# Editing a helical minibinder against a Halopelagius DUF7344 protein

## The starting design

The target is a DUF7344 domain-containing protein from Halopelagius, possibly a single domain of it, and the binder is a 93-residue minibinder. All structures and outcomes here are computed predictions, untested by experiment.

Target sequence: MAVPTQRITEELISPADLTEDEYYRLLSDERRRIVLQTLTDLELPLSVSELAREVAERETESDAGASVPEIRSVETDLHHVHLPLLDDHGIVEYDWQANHIRRS

Starting binder sequence: MIERFYRLFAGFVYDLELFRDLSESMDFGDRDKVRGMKRSHRFLRRSYDEMARILRRAGISDEERDRLLREIDEKNRLARRIYREWLRRRRAQ

Predicted starting complex, target first:
């Protein structure tokens, strides 16, 4: 399932704050696109674990829902890769110590 | 003071567990994951330094301080070992 890239960009990312290369890079990763869409759909603040569960549910093809290993895989990537990157660009505020995401 | 230590310690343990998971599932061609490994290692070191600083200044017994320092030292050594092994595997690519 494809995530609508243009709507995510307009709602979360101010055009004046990013170079074209930064914009491309942020949207180049399939999981990160799902993360951005999920963040537009949910109310903040969220814990990393809550976000990971929701992203994993959106990624899974199973009618039984996302498995524990799938959620853990997303949680790992969020914590170490995606949330820090989004925080660097001012898209969210990520508290590494408390593992919470706030609106920028 | 000691309450802040325990909050940092809970986060440190969590971060270390996910750090190990990331290192084991790493795609070395993924620049964002490589950057994430380096950033996470740096952050684990900063967290260790802050916890150690708190313990040295906390109004707790020498015995409790030393026990907690040994606990975080062990975890810090694990973090460093994970990172060294990851670097070795990356060079072998």
């Amino acid at each position: 399932m494809a995530v609508p890239t243009q709507r995510i960009t307009e709602e979360l990312i101010s055009p004046a704050d990013l170079t074209e290369d930064e914009y491309y890079r942020l949207l180049s990763d399939e999981r990160r696109r799902i993360v951005l869409q999920t963040l537009t759909d949910l109310e903040l603040p969220l814990s990393v674990s809550e976000l990971a569960r929701e992203v994993a549910e959106r990624e899974t093809e199973s009618d039984a829902g996302a498995s524990v290993p799938e959620i853990r895989s997303v949680e790992t990537d969020l914590h170490h890769v995606h949330l820090p990157l989004l925080d660097d660009h001012g898209i969210v505020e990520y508290d590494w110590q408390a593992n919470h995401i706030r609106r920028s | 003071m000691i309450e802040r230590f325990y909050r940092l310690f809970a986060g440190f343990v969590y971060d270390l567990e996910l750090f190990r998971d990331l290192s084991e599932s790493m795609d070395f061609g993924d620049r964002d994951k490589v950057r994430g490994m380096k950033r996470s290692h740096r952050f684990l070191r900063r967290s260790y330094d802050e916890m150690a600083r708190i313990l040295r200044r906390a109004g707790i017994s020498d015995e409790e301080r030393d026990r907690l320092l040994r606990e975080i030292d062990e975890k810090n050594r694990l973090a460093r070992r994970i990172y060294r092994e990851w670097l070795r595997r990356r060079r072998a690519q």

The binder meets the target with its first two helices. From helix 1, Leu18 and Leu22 lie along the target helix running through Arg72, Thr76 and His80. Tyr14 and Asp15 hydrogen-bond to target Glu75 and His79 respectively, and Asp21 pairs with target Arg72. From helix 2, Ser40 hydrogen-bonds to target His80, Phe43 rests against target Trp96, and Asp32 and Arg39 form salt bridges.

## Leu8Ala + Arg35Tyr + Phe43Ile

Predicted binding after Leu8Ala + Arg35Tyr + Phe43Ile remains comparable to the start, which is retained. Ala8 only grazes target Gln97, where leucine made contact, and Tyr35 removes a positive charge near target Arg25 without finding a partner. Ile43 still meets target Trp96, suggesting that this contact does not require an aromatic ring.

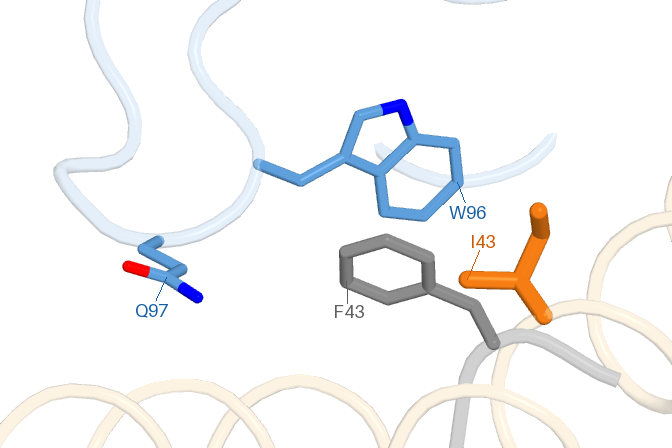
Phe43Ile beside target Trp96 and Gln97, with the old side chain gray, the new one orange and target residues blue. Only one of the repeated predictions is pictured each time, with dashes for its possible hydrogen bonds; the description keeps to bonds found in a majority of the models.

## Asp15Glu + Arg20Gln

Asp15Glu + Arg20Gln gives a large gain in predicted affinity and becomes the best design so far. Glu15 keeps aspartate's contacts with target His79 and Trp96 and adds a hydrogen bond to His80, although binder Leu18 loses some contacts. Position 20 has no lasting partner before or after, so glutamate's longer reach is the likelier cause, though it is not isolated.

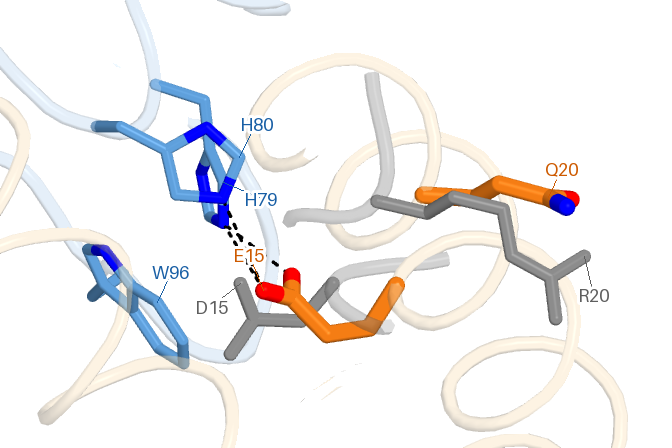
Asp15Glu + Arg20Gln with target His79, His80 and Trp96.

## Ser40Trp + Trp86Phe

Predicted affinity for Ser40Trp + Trp86Phe falls sharply, and the mutant cannot be placed reliably on the target. In the best design so far, Ser40 touches target Trp96, while Trp86 lies in helix 3 without a target partner. The added bulk may not fit these surroundings, or replacing Trp86 may disturb the binder's fold.

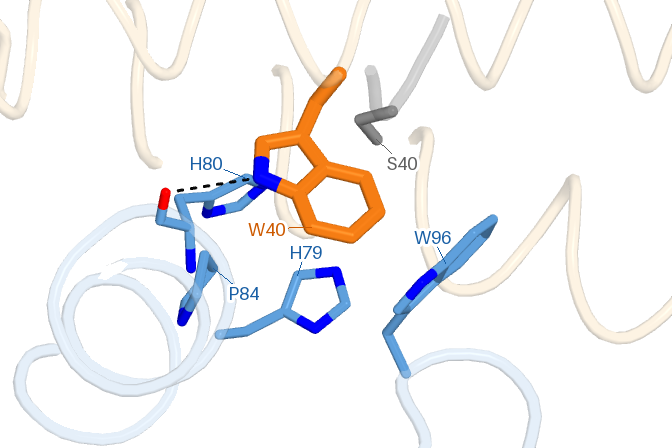
Ser40Trp with target His79, His80, Pro84 and Trp96.

## Gly11Ala + Glu15Ser + Phe43Val

Gly11Ala + Glu15Ser + Phe43Val is predicted to enhance binding, and all three edits are carried forward. Alanine's methyl group reaches target Trp96 and Gln97, where glycine had no stable contact. Ser15 preserves the hydrogen bond to target His79 and has a backbone hydrogen bond with His80, while Val43 retains Trp96 but gives up Gln97. Binder Tyr14 and Leu8 also gain contacts, so smaller side chains at 15 and 43 may let helix 1 settle more snugly.

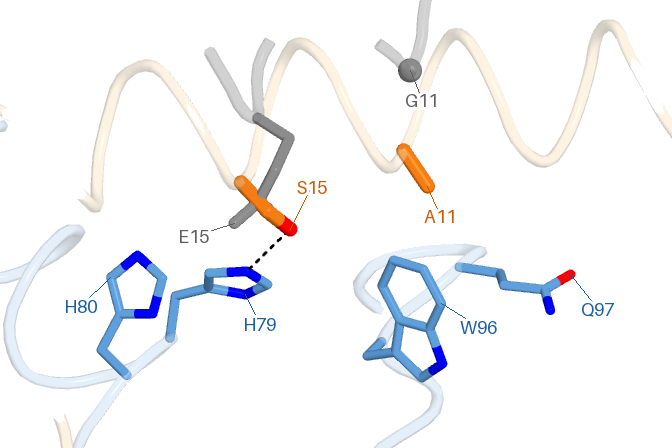
Glu15Ser + Gly11Ala with target His79, His80, Trp96 and Gln97.

## Asp30Ala + Arg39Gly

Asp30Ala + Arg39Gly likely binds worse, according to the prediction, and is set aside. Ala30 removes a negative charge near target Asp29, but Gly39 forfeits arginine's salt bridge to target Asp88 and its contact with Pro84. Those losses, together with glycine's poor helix propensity, probably outweigh any relief from repulsion.

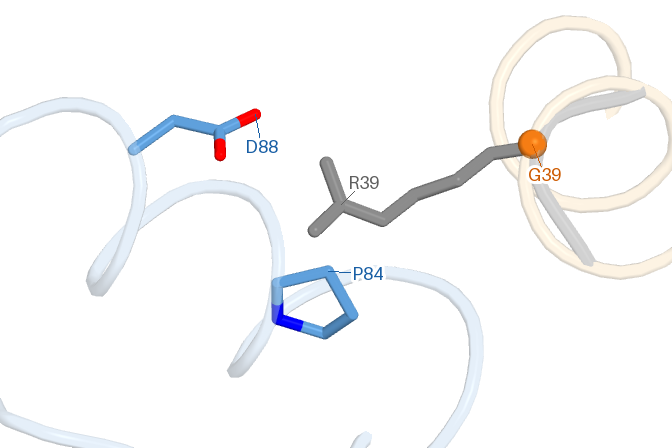
Arg39Gly with target Pro84 and Asp88.

## Phe19Leu + Ser40Glu + Ser47Ala

In predicted binding, Phe19Leu + Ser40Glu + Ser47Ala is a long step backward from the best design so far, with no dependable binding mode. Phe19 and Ser40 both adjoined target His80, and Ser47 touched Trp96. Glutamate may be costly because it introduces a charge where the interface offers little water.

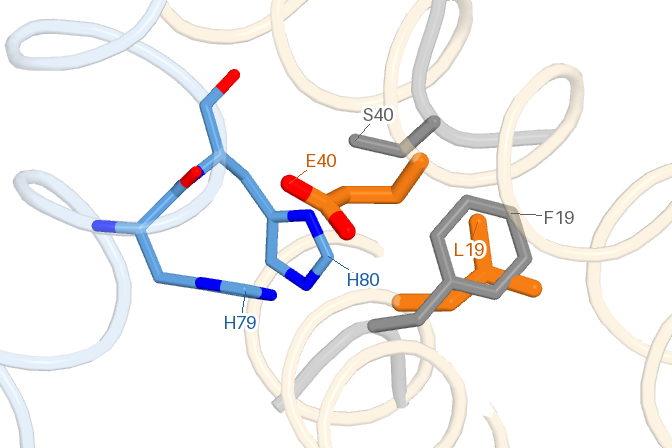
Ser40Glu + Phe19Leu laid onto the earlier design's pose, with target His79 and His80.

## Leu18Phe + Arg35His + Ser47Pro

Modelled binding after Leu18Phe + Arg35His + Ser47Pro deteriorates greatly, leaving the binder's position uncertain. Leu18 fitted among target Arg72, Glu75, Thr76 and His79, where a rigid ring may sit poorly. Proline, which lacks a backbone amide hydrogen, could equally disrupt helix 2 beside target Trp96.

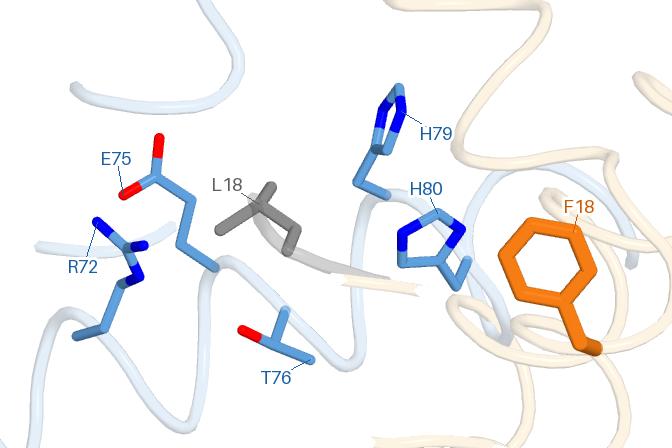
Leu18Phe laid onto the earlier design's pose, with target Arg72, Glu75, Thr76, His79 and His80.

## Ser15Leu + Asp32Tyr + Arg35Trp

Ser15Leu + Asp32Tyr + Arg35Trp brings a large loss of predicted affinity, and no credible complex emerges. Leucine lacks serine's ability to hydrogen-bond to target His79, and tyrosine cannot reproduce the salt bridges from binder Asp32 to target Arg25 and Arg32. Trp35 adds further bulk nearby, so lost polar contacts and crowding may both contribute.

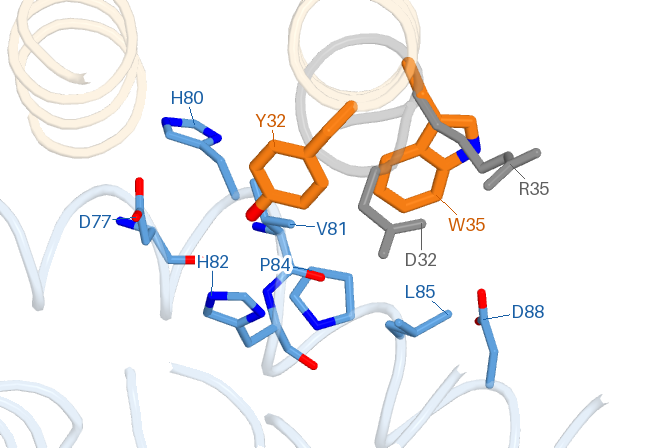
Asp32Tyr + Arg35Trp laid onto the earlier design's pose, with target Asp77, His80, Val81, Pro84 and Asp88 among the residues drawn.

## Leu22Tyr + Arg35Lys + Ser40Asp

Predicted affinity for Leu22Tyr + Arg35Lys + Ser40Asp drops steeply, with no settled placement. Leu22 nestled against target Thr76, His80 and Val81, where tyrosine may be too large. Lys35 preserves the charge, whereas Asp40, like Glu40 earlier, introduces an acid beside target His80.

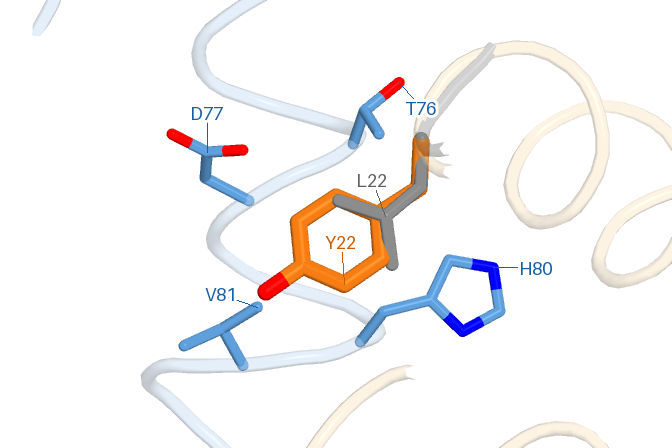
Leu22Tyr laid onto the earlier design's pose, with target Thr76, Asp77, His80 and Val81.

## Ser15Lys + Glu17Arg + Arg35Ala

Ser15Lys + Glu17Arg + Arg35Ala is predicted to reduce binding. Lys15 reaches the backbone of target Trp96 and Gln97 but abandons the hydrogen bonds with His79 and His80. Arg17 brings a like charge against target Arg72, which glutamate only brushed. These costs appear to exceed any benefit from Ala35 removing a charge near target Arg25.

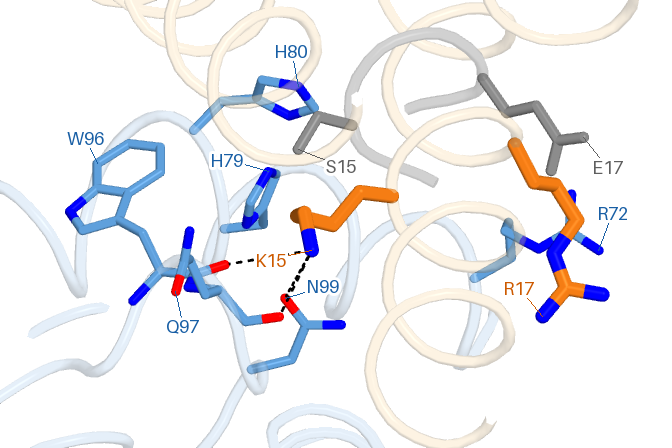
Ser15Lys + Glu17Arg with target Arg72, His79, His80, Trp96, Gln97 and Asn99.

## Leu8Trp + Tyr14Gln + Leu18Tyr

For Leu8Trp + Tyr14Gln + Leu18Tyr, the prediction is much weaker binding and an unresolved arrangement. Gln14 removes the ring that lay against target Val48, Glu75, His79 and Asn99. Trp8 enlarges a side chain already touching target Trp96 and Gln97, and Tyr18 again replaces leucine with a ring. Any of these could unseat helix 1.

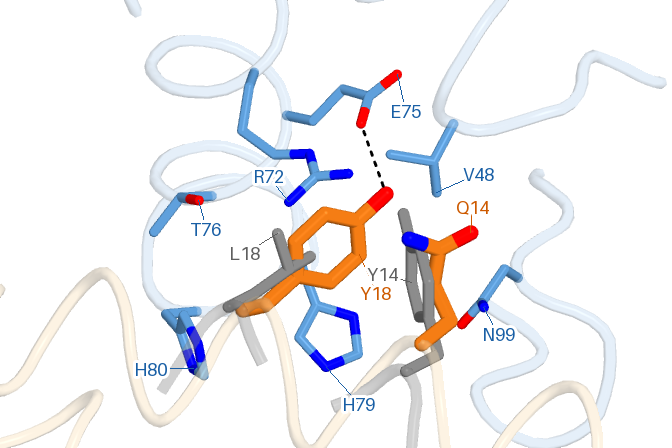
Leu18Tyr + Tyr14Gln with target Val48, Arg72, Glu75, Thr76, His79, His80 and Asn99.

## Phe12Asn + Leu18Gln

In computed binding, Phe12Asn + Leu18Gln falls far behind the best design so far. Gln18 keeps contact with target Glu75 and Thr76 but loses Arg72 and His79, suggesting that leucine's branched, nonpolar shape fills this site better. Asn12 scarcely reaches target Trp96, and removing Phe12, which had no stable target contact, may weaken the binder's own core.

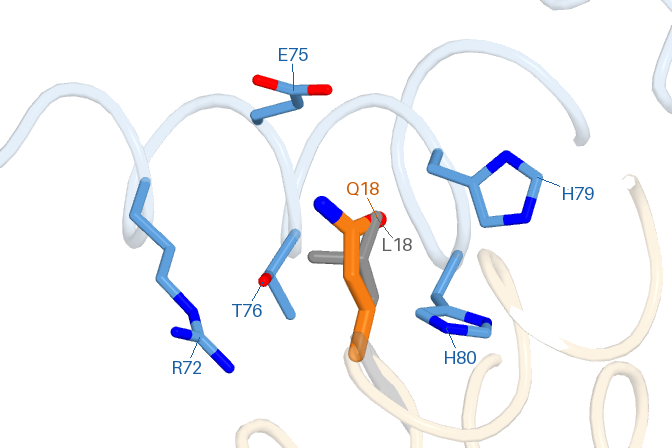
Leu18Gln with target Arg72, Glu75, Thr76, His79 and His80.

## Ser15Asn + Leu18Ala + Phe19Tyr

Predicted binding after Ser15Asn + Leu18Ala + Phe19Tyr deteriorates severely, and the docking becomes unreliable. Alanine is probably too short to cover leucine's patch on the target helix. Asn15 and Tyr19 also alter the binder next to target His79 and His80, so the loss cannot be assigned to one edit.

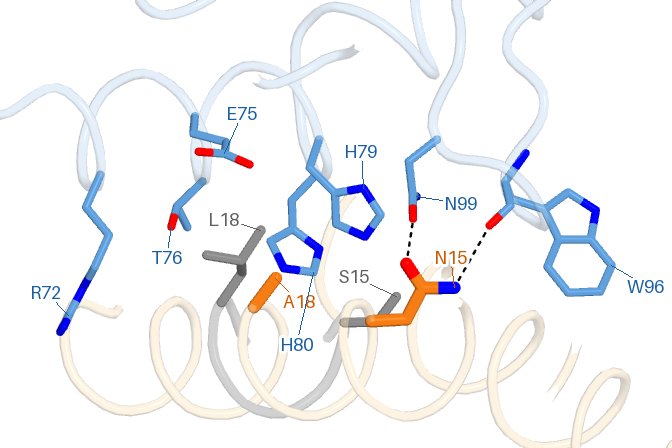
Leu18Ala + Ser15Asn with target Arg72, Glu75, Thr76, His79, His80, Trp96 and Asn99.

## Ser40Trp + His41Phe + Glu85Asp

Ser40Trp + His41Phe + Glu85Asp gains predicted affinity and becomes the best design so far. Whereas serine met only target His80, tryptophan lies against His79, His80, Pro84, Tyr94 and Trp96, and hydrogen-bonds to the His79 backbone. Binder Tyr14 trades some packing for a hydrogen bond to target Ser49. Phe41 and Asp85 have no stable target contacts, making Trp40 the likeliest contributor.

The same tryptophan fared badly alongside Trp86Phe, when the binder still carried Glu15 and Phe43. Smaller neighbours may now leave it room, or the companion edits may explain the difference.

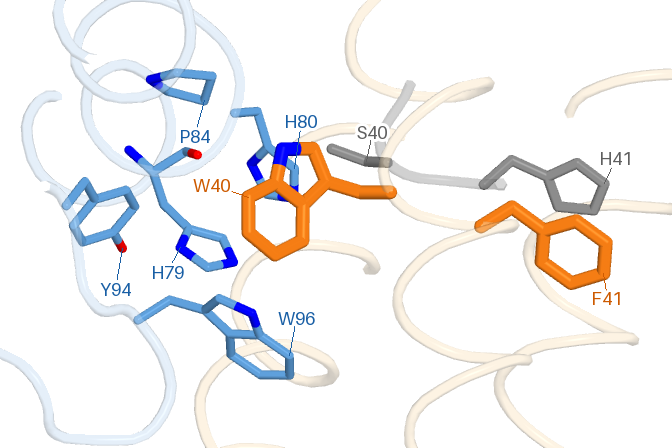
Ser40Trp + His41Phe with target His79, His80, Pro84, Tyr94 and Trp96.

## Ser15Phe + Gly36Ser

Predicted affinity for Ser15Phe + Gly36Ser goes down sharply, without a trustworthy binding geometry. Phenylalanine removes the hydroxyl that bonded to target His79 and may crowd the site now shared with binder Trp40. Ser36 adds a side chain where glycine just skirted target His80.

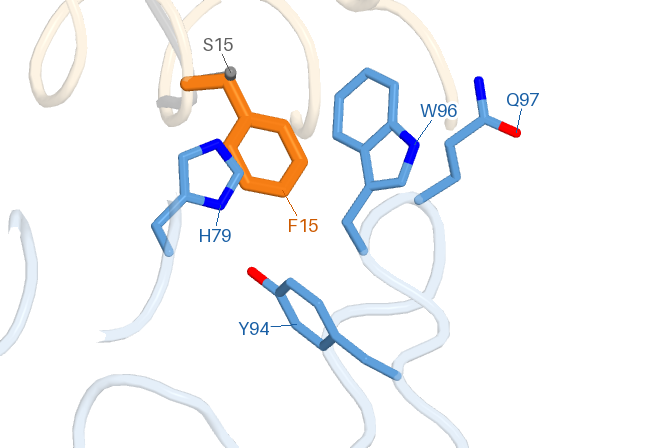
Ser15Phe laid onto the earlier design's pose, with target His79, Tyr94, Trp96 and Gln97.

## Leu18Arg + Asp21Lys

Leu18Arg + Asp21Lys is predicted to reduce binding greatly, and the complex is poorly defined. Both edits put positive charge beside target Arg72, replacing leucine's nonpolar contact and aspartate's salt bridge. Repulsion is a plausible explanation.

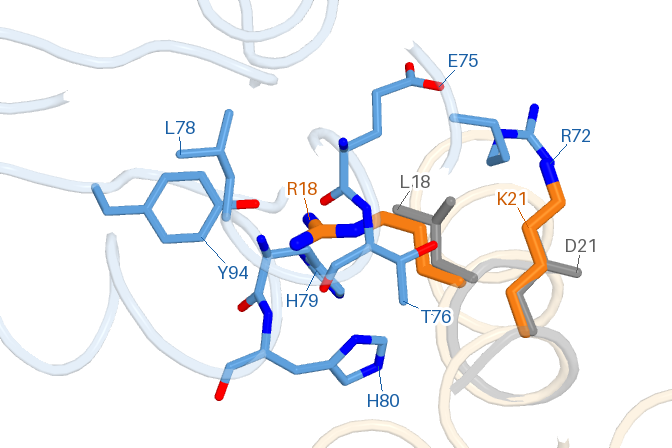
Leu18Arg + Asp21Lys laid onto the earlier design's pose, with target Arg72, Glu75, Thr76, Leu78, His79, His80 and Tyr94.

## Leu18Tyr + Phe19Gln + Ser47Gln

Leu18Tyr + Phe19Gln + Ser47Gln is expected to bind far worse, with no convincing fit. Tyr18 again puts a ring in leucine's site, and Gln47 lengthens a side chain against target Trp96. Phe19 now hardly contacts target His80, so any cost of replacing it may arise within the binder.

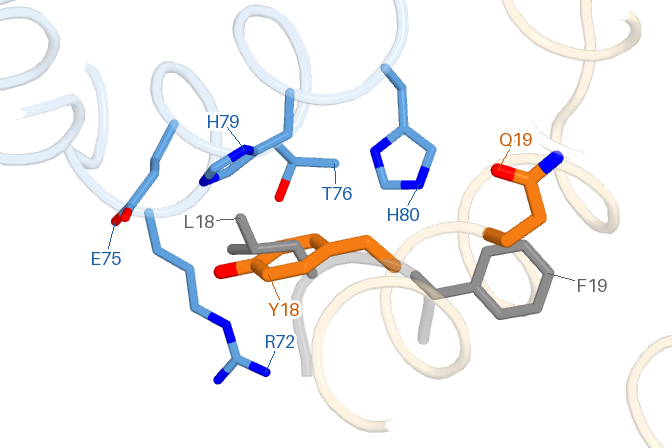
Leu18Tyr + Phe19Gln with target Arg72, Glu75, Thr76, His79 and His80.

## What the target asks of a binder

The best design overall carries Gly11Ala + Asp15Ser + Arg20Gln + Ser40Trp + His41Phe + Phe43Val + Glu85Asp. It is predicted to bind far better than the start, with a confidently modelled interface.

Final binder sequence: MIERFYRLFAAFVYSLELFQDLSESMDFGDRDKVRGMKRWFRVLRRSYDEMARILRRAGISDEERDRLLREIDEKNRLARRIYRDWLRRRRAQ

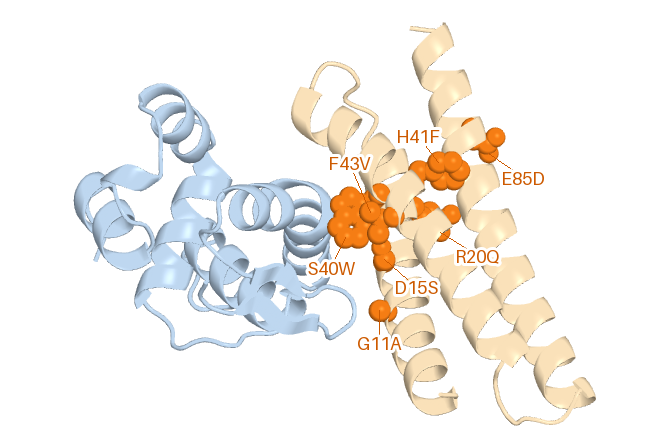
The final complex, with the target pale blue, the binder pale orange and side chains that differ from the start as orange spheres.

The predictions favor leucines at binder positions 18 and 22 along the target helix. Around target Trp96, they favor Trp40 accompanied by compact Ala11, Val43 and Ser47. Position 15 suits a side chain that hydrogen-bonds to target His79, as serine and glutamate do. Binder Tyr14 adds hydrogen bonds to target Ser49 and Glu75, while Asp21, Lys33 and Arg39 complement target Arg72, Asp77 and Asp88 respectively.

Because edits come in groups, the warnings are inferences. The predictions disfavor replacing Leu18, placing hydrophobic bulk or lysine at 15, putting acids at 40, bringing positive charge near target Arg72, and introducing glycine or proline into the contact face of helix 2.